User: The target is a YtzH-like family protein: MGLNRQHQLQLIKDILTDHQLDCCGTVAEYEQVGRVIQLMLAKEDLDADIRQLLTDIYDYSQKGTSVHSIDAHIEAHQSHLSEWVENIPLS
The starting nanobody, numbered sequentially along its chain, is: EVQLVESGGGLVQPGRSLTLSCAASGFTDSIDVMGWYRQAPGKQRELVAAIVSGETYYADSVKGRFTISRDNAKNSIYLQMNSLRPEDTALYYCAALRVRTNRFYWGQGTQVTVSS

Computed backbone of the complex, before any changes:
């Protein structure tokens, strides 16, 4: 695929930033984040800290595909979203 | 916890085909990615093909020649390798990734040698 590591991290950051700021999301966005993380973890040998960060975001995203209210899920994770967005390692 | 067994490797002439098989057993619940990797002599292991949430991924070097498929009933994945080239010579590994625990499970590998 044509996406490199930085594009994949930027995509994740953009989606999570939109959740944090707009408190809105879709199942499709959660599924997209999940797929990107799965592929990143399969393709690259990432540092342990980055792997853990992506794993935590993955768990949030997978739960988001099956919750009653995506808005409530986002609200419950505001502090996590803030921390994750800040810690995504973009150059 | 997860065991993977590869088969189907061998010596073939350039331009020929091989099919690799990988059977998974053990606690295969919540496996997120299954895929094929290869390591040629003196090179780092690379992802060749994977199934990610029902979608397929291929490395550029094999795209159009290799096809990954899955048989859920047999808990197996396959790699159909067509138009084989000498640079495809490598030890091929099946692997599974459980993202929640950030853990890879590897088979022992099956050798593919493409030589005239």
């Amino acid at each position: 695929m044509g996406l490199n590591r930085q594009h994949q991290l930027q995509l994740i950051k953009d989606i999570l930033t939109d959740h944090q700021l707009d408190c809105c999301g879709t199942v499709a966005e959660y599924e997209q984040v999940g797929r990107v993380i799965q592929l990143m973890l399969a393709k690259e040998d990432l540092d342990a800290d980055i792997r853990q960060l992506l794993t935590d975001i993955y768990d949030y995203s997978q739960k988001g595909t099956s919750v009653h209210s995506i808005d409530a899920h986002i609200e419950a994770h505001q502090s996590h979203l803030s921390e994750w967005v800040e810690n995504i390692p973009l150059s | 916890e997860v065991q993977l067994v590869e088969s189907g490797g061998g010596l073939v002439q350039p331009g020929r085909s091989l099919t690799l098989s990988c059977a998974a057993s053990g606690f295969t619940d919540s496996i997120d990615v299954m895929g094929w990797y290869r390591q040629a002599p003196g090179k780092q292991r690379e992802l060749v093909a994977a199934i990610v949430s029902g979608e397929t991924y291929y490395a550029d070097s094999v795209k159009g020649r290799f096809t990954i498929s899955r048989d859920n009933a047999k808990n197996s994945i396959y790699l159909q390798m067509n138009s084989l080239r000498p640079e495809d010579t490598a030890l091929y590994y099946c692997a599974a990734l459980r993202v929640r625990t950030n853990r890879f499970y590897w088979g022992q590998g099956t050798q593919v040698t493409v030589s005239s």

Reply: All structures and binding effects described here are computed predictions, not measurements.

User: Assuming the Leu97Asn variant were built, would it beat the starting design at binding the target?

Reply: Probably not; it is predicted to fall far short. Leu97, in the binder's CDR3, rests against target Leu41 and Ala42. With asparagine, no reliable binding pose emerges, perhaps because a polar amide suits this hydrophobic patch poorly. The starting design remains the running best.

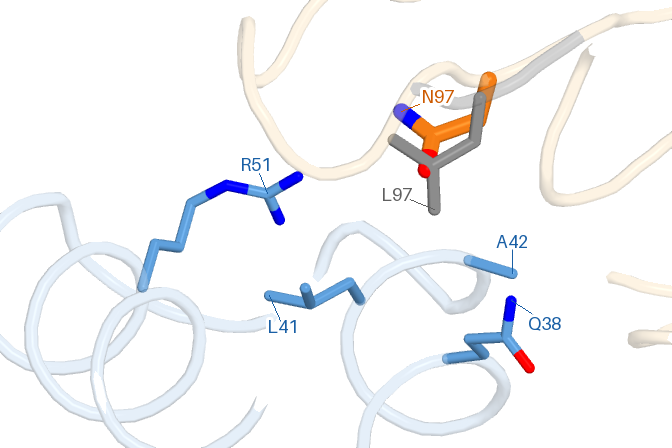
Leu97Asn, with the old side chain gray, the new one orange, and target Gln38, Leu41, Ala42 and Arg51 blue. Throughout, dashed lines are the polar contacts of just the one model drawn; the text follows the consensus of the predictions, so the two can differ.

User: Would Val99Ile be a gain or a loss for binding?

Reply: A predicted gain. In CDR3, Val99 contacts target Gln38, Leu41 and Tyr58. Isoleucine keeps these and reaches target Thr55, so its extra carbon may fill the space better, though contacts also shift elsewhere. This design becomes the running best.

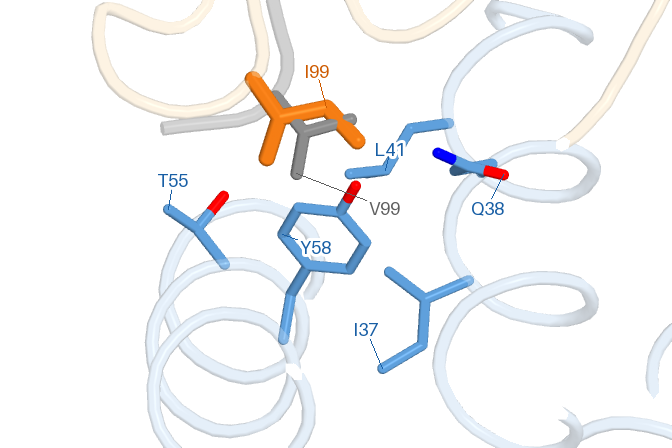
Val99Ile among target Gln38, Leu41, Thr55 and Tyr58.

User: Should Asn102Ser be considered a downgrade from the running best?

Reply: No, it is modelled as a lateral move and is not kept. Asn102 in CDR3 hydrogen-bonds to target Arg51, while serine only grazes target Thr55. That bond apparently adds little.

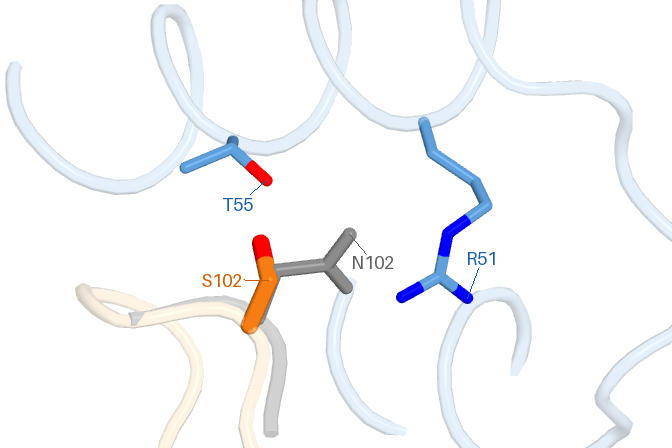
Asn102Ser near target Arg51 and Thr55.

User: Is the Val33Ser variant a stronger binder than the running best?

Reply: No, it is predicted to be far weaker. Val33 in CDR1 sits against target Gln38, whereas the smaller, polar serine merely brushes target Ala42. The position seems to need nonpolar bulk, and valine stays.

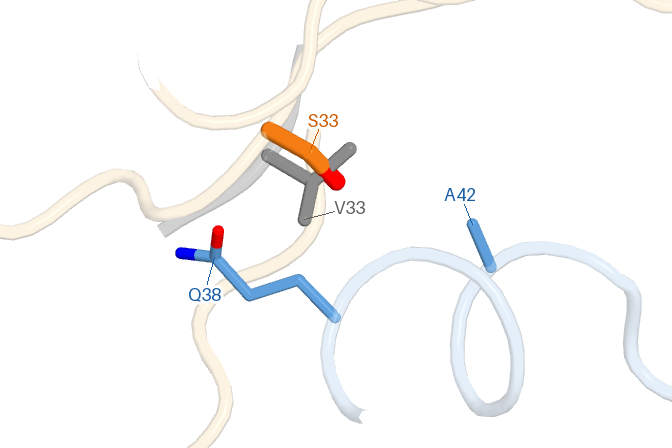
Val33Ser beside target Gln38 and Ala42.

User: Would Leu97Gln likely compromise the binder's hold on the target?

Reply: Yes, the predicted hold weakens greatly. Leucine's packing against target Leu41 gives way to glancing contacts with Gln38, Leu41 and Ala42, and binder Ile99 loses target Thr55. As with asparagine, an amide seems a poor substitute on this nonpolar surface.

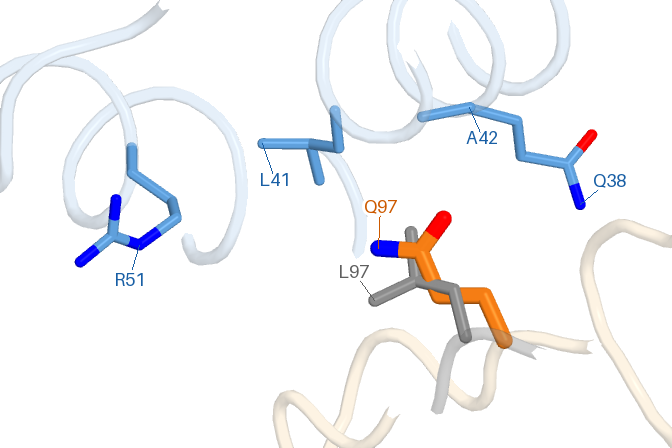
Leu97Gln with target Gln38, Leu41, Ala42 and Arg51.

User: What happens to binding when the binder carries Tyr57Leu?

Reply: Binding is expected to deteriorate. Tyr57 in CDR2 lies against target Leu39 and Lys43. Leucine keeps Leu39 but trades Lys43 for target Met1. Nearby packing rearranges, and binder Asp32 loses a backbone hydrogen bond with target Gln38. A broad aromatic ring may span this surface better, and tyrosine stays.

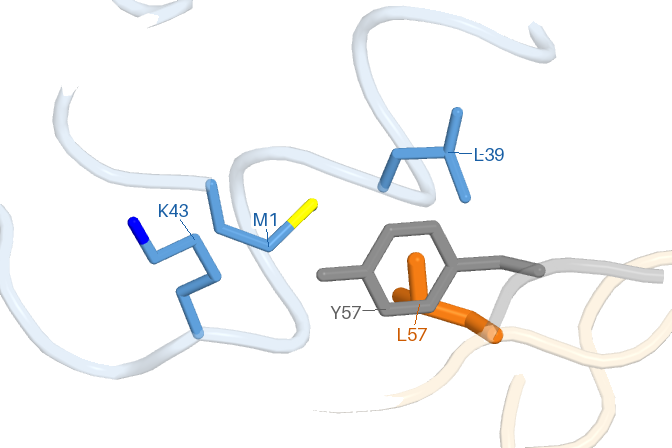
Tyr57Leu near target Met1, Leu39 and Lys43.

User: If the Phe104His variant were built, would it beat the running best?

Reply: Probably not; its computed binding falls short. Phe104 in CDR3 covers target Ala42 and Glu44, while histidine only skims target Leu41, Glu44 and Arg51. The smaller, more polar ring probably packs less well.

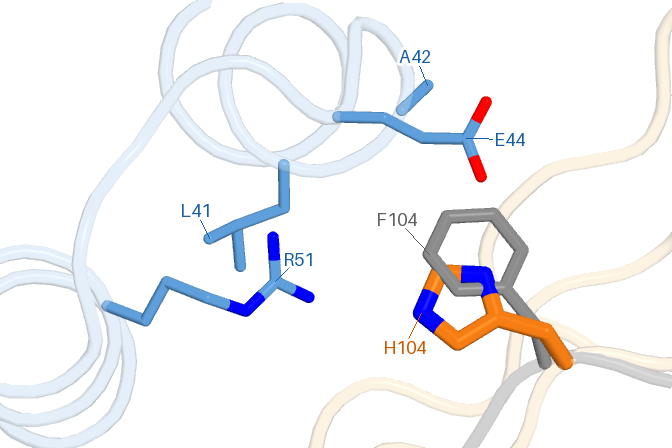
Phe104His with target Leu41, Ala42, Glu44 and Arg51.

User: Would Asp32Leu be a gain or a loss?

Reply: A large predicted loss. Asp32 in CDR1 packs against target Tyr58 and hydrogen-bonds to it, besides making the backbone bond with target Gln38. Leucine, whose side chain cannot hydrogen-bond, finds no lasting contact, and binder Ile99 loses target Thr55. Aspartate may be anchoring this loop.

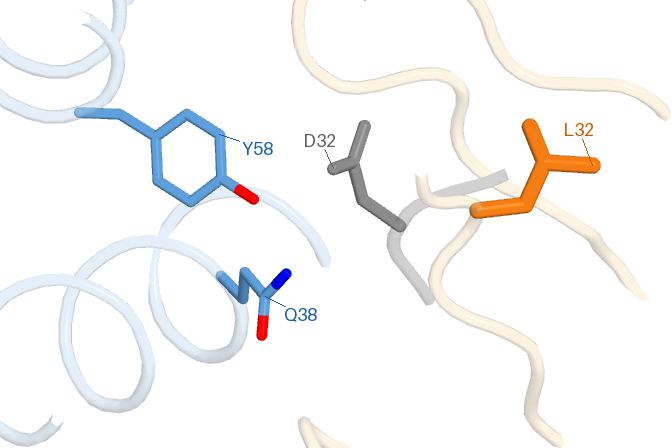
Asp32Leu beside target Gln38 and Tyr58.

User: Does Leu97Ile count as a downgrade from the running best?

Reply: Yes, a predicted downgrade. Isoleucine meets target Ala42 instead of Leu41, and binder Phe104 loses its own contact with Ala42. Since isoleucine is also hydrophobic but branches closer to the backbone, shape appears to matter here as well as polarity.

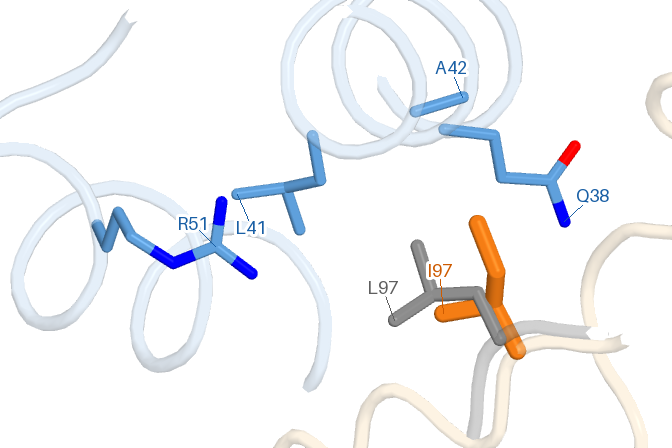
Leu97Ile among target Gln38, Leu41, Ala42 and Arg51.

User: Does the Ser53Phe variant bind more strongly than the running best?

Reply: No, its modelled binding is much weaker. Ser53 in CDR2 touches target Arg35 and hydrogen-bonds to target Gln38. With phenylalanine the binder shifts, placing the ring on target Leu41 and Tyr58. New contacts form elsewhere, but binder Asp32 loses its bonds with Gln38 and Tyr58. The ring is probably too bulky for the original arrangement.

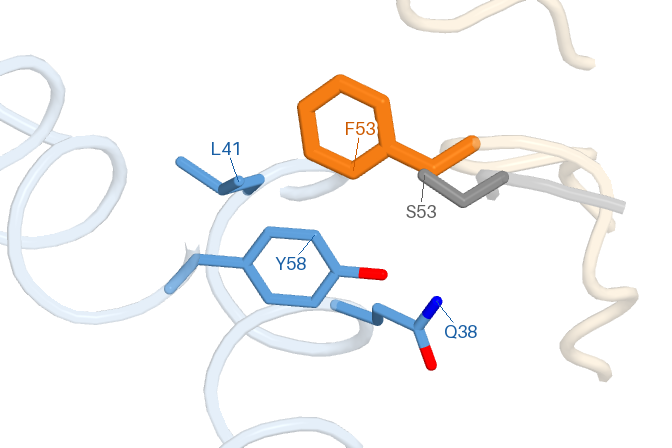
Ser53Phe near target Gln38, Leu41 and Tyr58, with the old binder overlaid on the new pose.

User: Would Tyr57Trp loosen the binder's hold?

Reply: Unlikely; the predicted hold stays about the same. Tryptophan lies against target Leu39 and Lys43 just as tyrosine does, supporting the idea that an aromatic face is what matters. The running best keeps tyrosine.

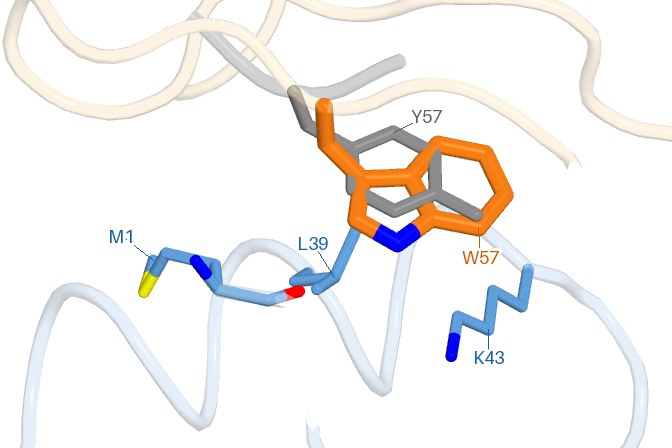
Tyr57Trp with target Met1, Leu39 and Lys43.

User: What happens to binding with Glu55Gln?

Reply: It is expected to stay level. Glu55 in CDR2 forms a salt bridge with target Arg35 and packs against it. Neutral glutamine keeps the packing and makes a hydrogen bond instead, so the charge seems dispensable. The mutation is not carried forward.

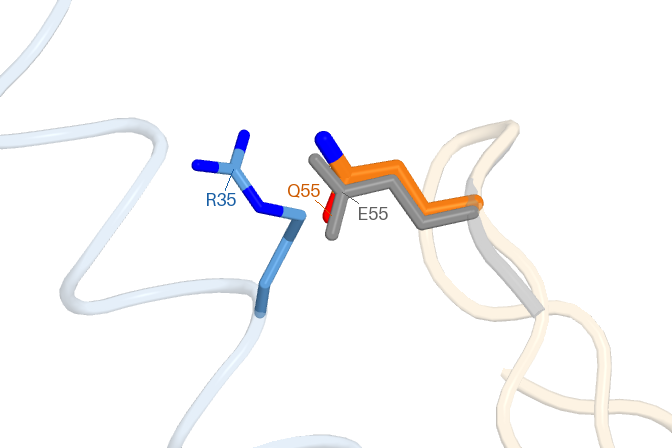
Glu55Gln beside target Arg35.

User: Assuming the Asp32Trp variant were built, would it beat the running best?

Reply: Probably not; it is predicted to fall short. Despite its size, tryptophan settles against no target residue, and aspartate's hydrogen bonds with target Gln38 and Tyr58 are gone. Binder Asn102 gains packing against target Arg51, but binder Glu55 and Ile99 lose theirs against target Arg35 and Thr55, respectively. This again suggests an anchoring role for aspartate, though the contacts do not clearly explain why tryptophan costs less than leucine.

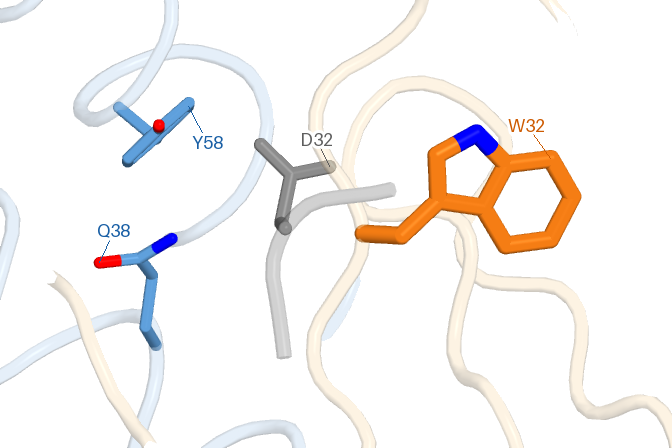
Asp32Trp near target Gln38 and Tyr58.

User: Would Glu55Gly be a gain or a loss?

Reply: A gain, by prediction. Glycine gives up both the salt bridge and the packing with target Arg35 and makes no stable contact of its own, so the contacts do not explain the result. Its backbone freedom might suit the loop. Glu55Gly joins Val99Ile in the running best.

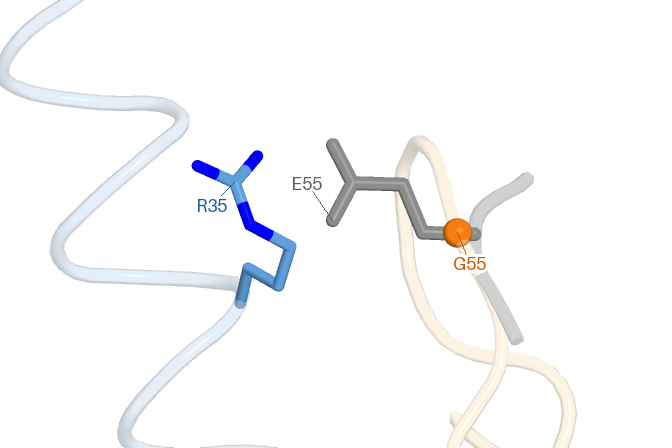
Glu55Gly near target Arg35.

User: Should the Ser53Thr variant be considered a downgrade?

Reply: No, it is modelled as essentially a lateral move. Both serine and threonine make backbone and side-chain hydrogen bonds with target Gln38. Threonine preserves the small hydroxyl-bearing side chain, and its added methyl seems merely tolerated. Serine stays.

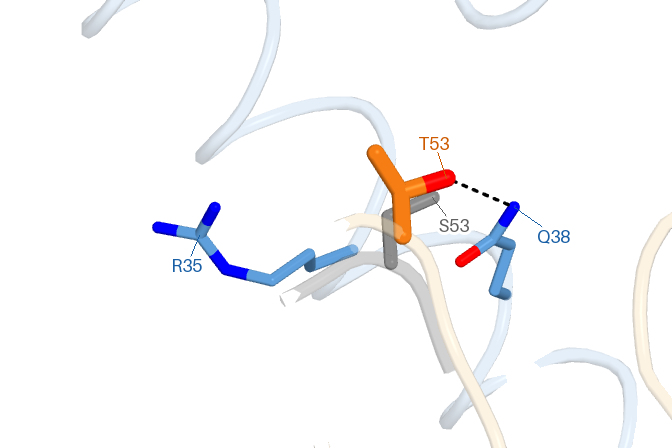
Ser53Thr with target Arg35 and Gln38.

User: Is the Asn102Gln variant a stronger binder than the running best?

Reply: Yes, it is predicted to be stronger. In the current running best, Asn102 makes only faint contact with target Arg51. Glutamine hydrogen-bonds to target Gln52, plausibly because its extra methylene brings the amide within reach. This design becomes the running best.

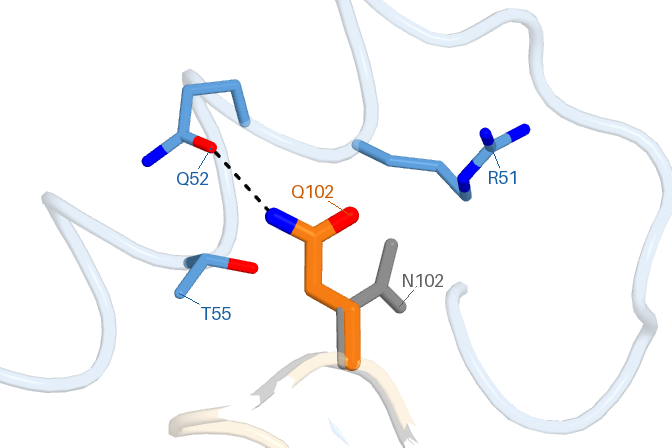
Asn102Gln near target Arg51, Gln52 and Thr55.

User: Would Phe104Leu likely compromise the hold on the target?

Reply: Yes, the computed hold weakens. Phenylalanine's packing against target Ala42 and Glu44 disappears, and leucine forms no persistent contact. Together with the histidine result, this suggests a need for a ring that is both large and nonpolar.

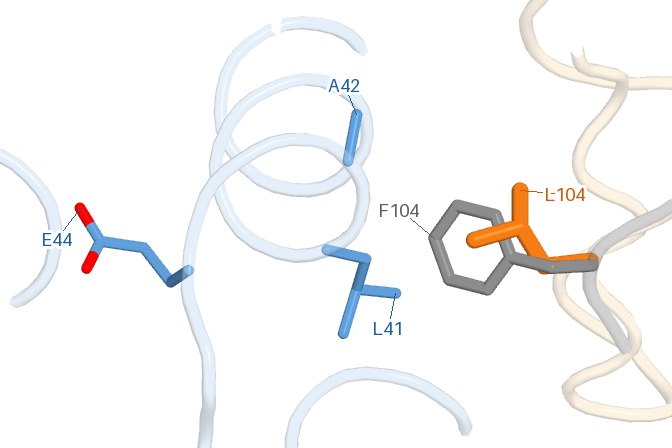
Phe104Leu near target Leu41, Ala42 and Glu44.

User: What happens to binding when the binder carries Asp32Ile?

Reply: Predicted binding deteriorates severely. Isoleucine packs against target Gln38 and Tyr58 but loses aspartate's hydrogen bonds to them. Binder Gln102 gains contact with target Arg51, while binder Ile99 loses target Thr55. Packing apparently cannot replace those bonds.

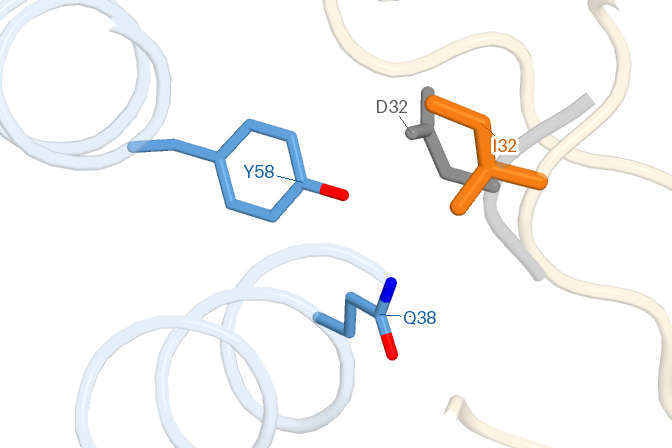
Asp32Ile beside target Gln38 and Tyr58.

User: Which design is best overall?

Reply: The one carrying Glu55Gly, Val99Ile and Asn102Gln. It is predicted to bind far better than the starting design, and its interface is modelled with confidence. Its sequence is: EVQLVESGGGLVQPGRSLTLSCAASGFTDSIDVMGWYRQAPGKQRELVAAIVSGGTYYADSVKGRFTISRDNAKNSIYLQMNSLRPEDTALYYCAALRIRTQRFYWGQGTQVTVSS

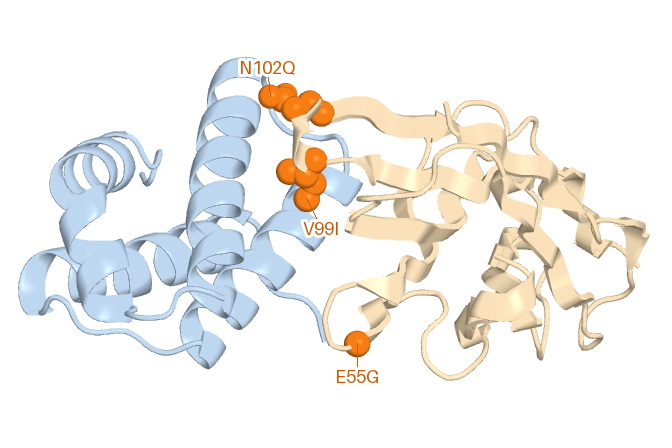
The whole final complex, with the target pale blue, the binder pale orange, and the side chains that differ from the start as orange spheres.

User: What does this target want from a binder?

Reply: The predictions favor well-fitted nonpolar packing along the target helix bearing Gln38, Leu39, Leu41 and Ala42. On the binder, that means valine at 33, leucine at 97, and isoleucine at 99, which also reaches target Thr55 and Tyr58. They favor aromatic rings too: tyrosine or tryptophan at 57 against target Leu39 and Lys43, and phenylalanine at 104 against target Ala42 and Glu44.

For hydrogen bonds, they favor aspartate at binder position 32 for target Tyr58 and Gln38, serine or threonine at 53 for target Gln38, and glutamine at 102 for target Gln52. The salt bridge to target Arg35 appears unnecessary, with glycine preferred at binder position 55.

The changes to avoid, by these predictions, are hydrophobic residues at binder position 32, serine at 33, a bulky ring at 53, leucine at 57, amides or isoleucine at 97, and histidine or leucine at 104.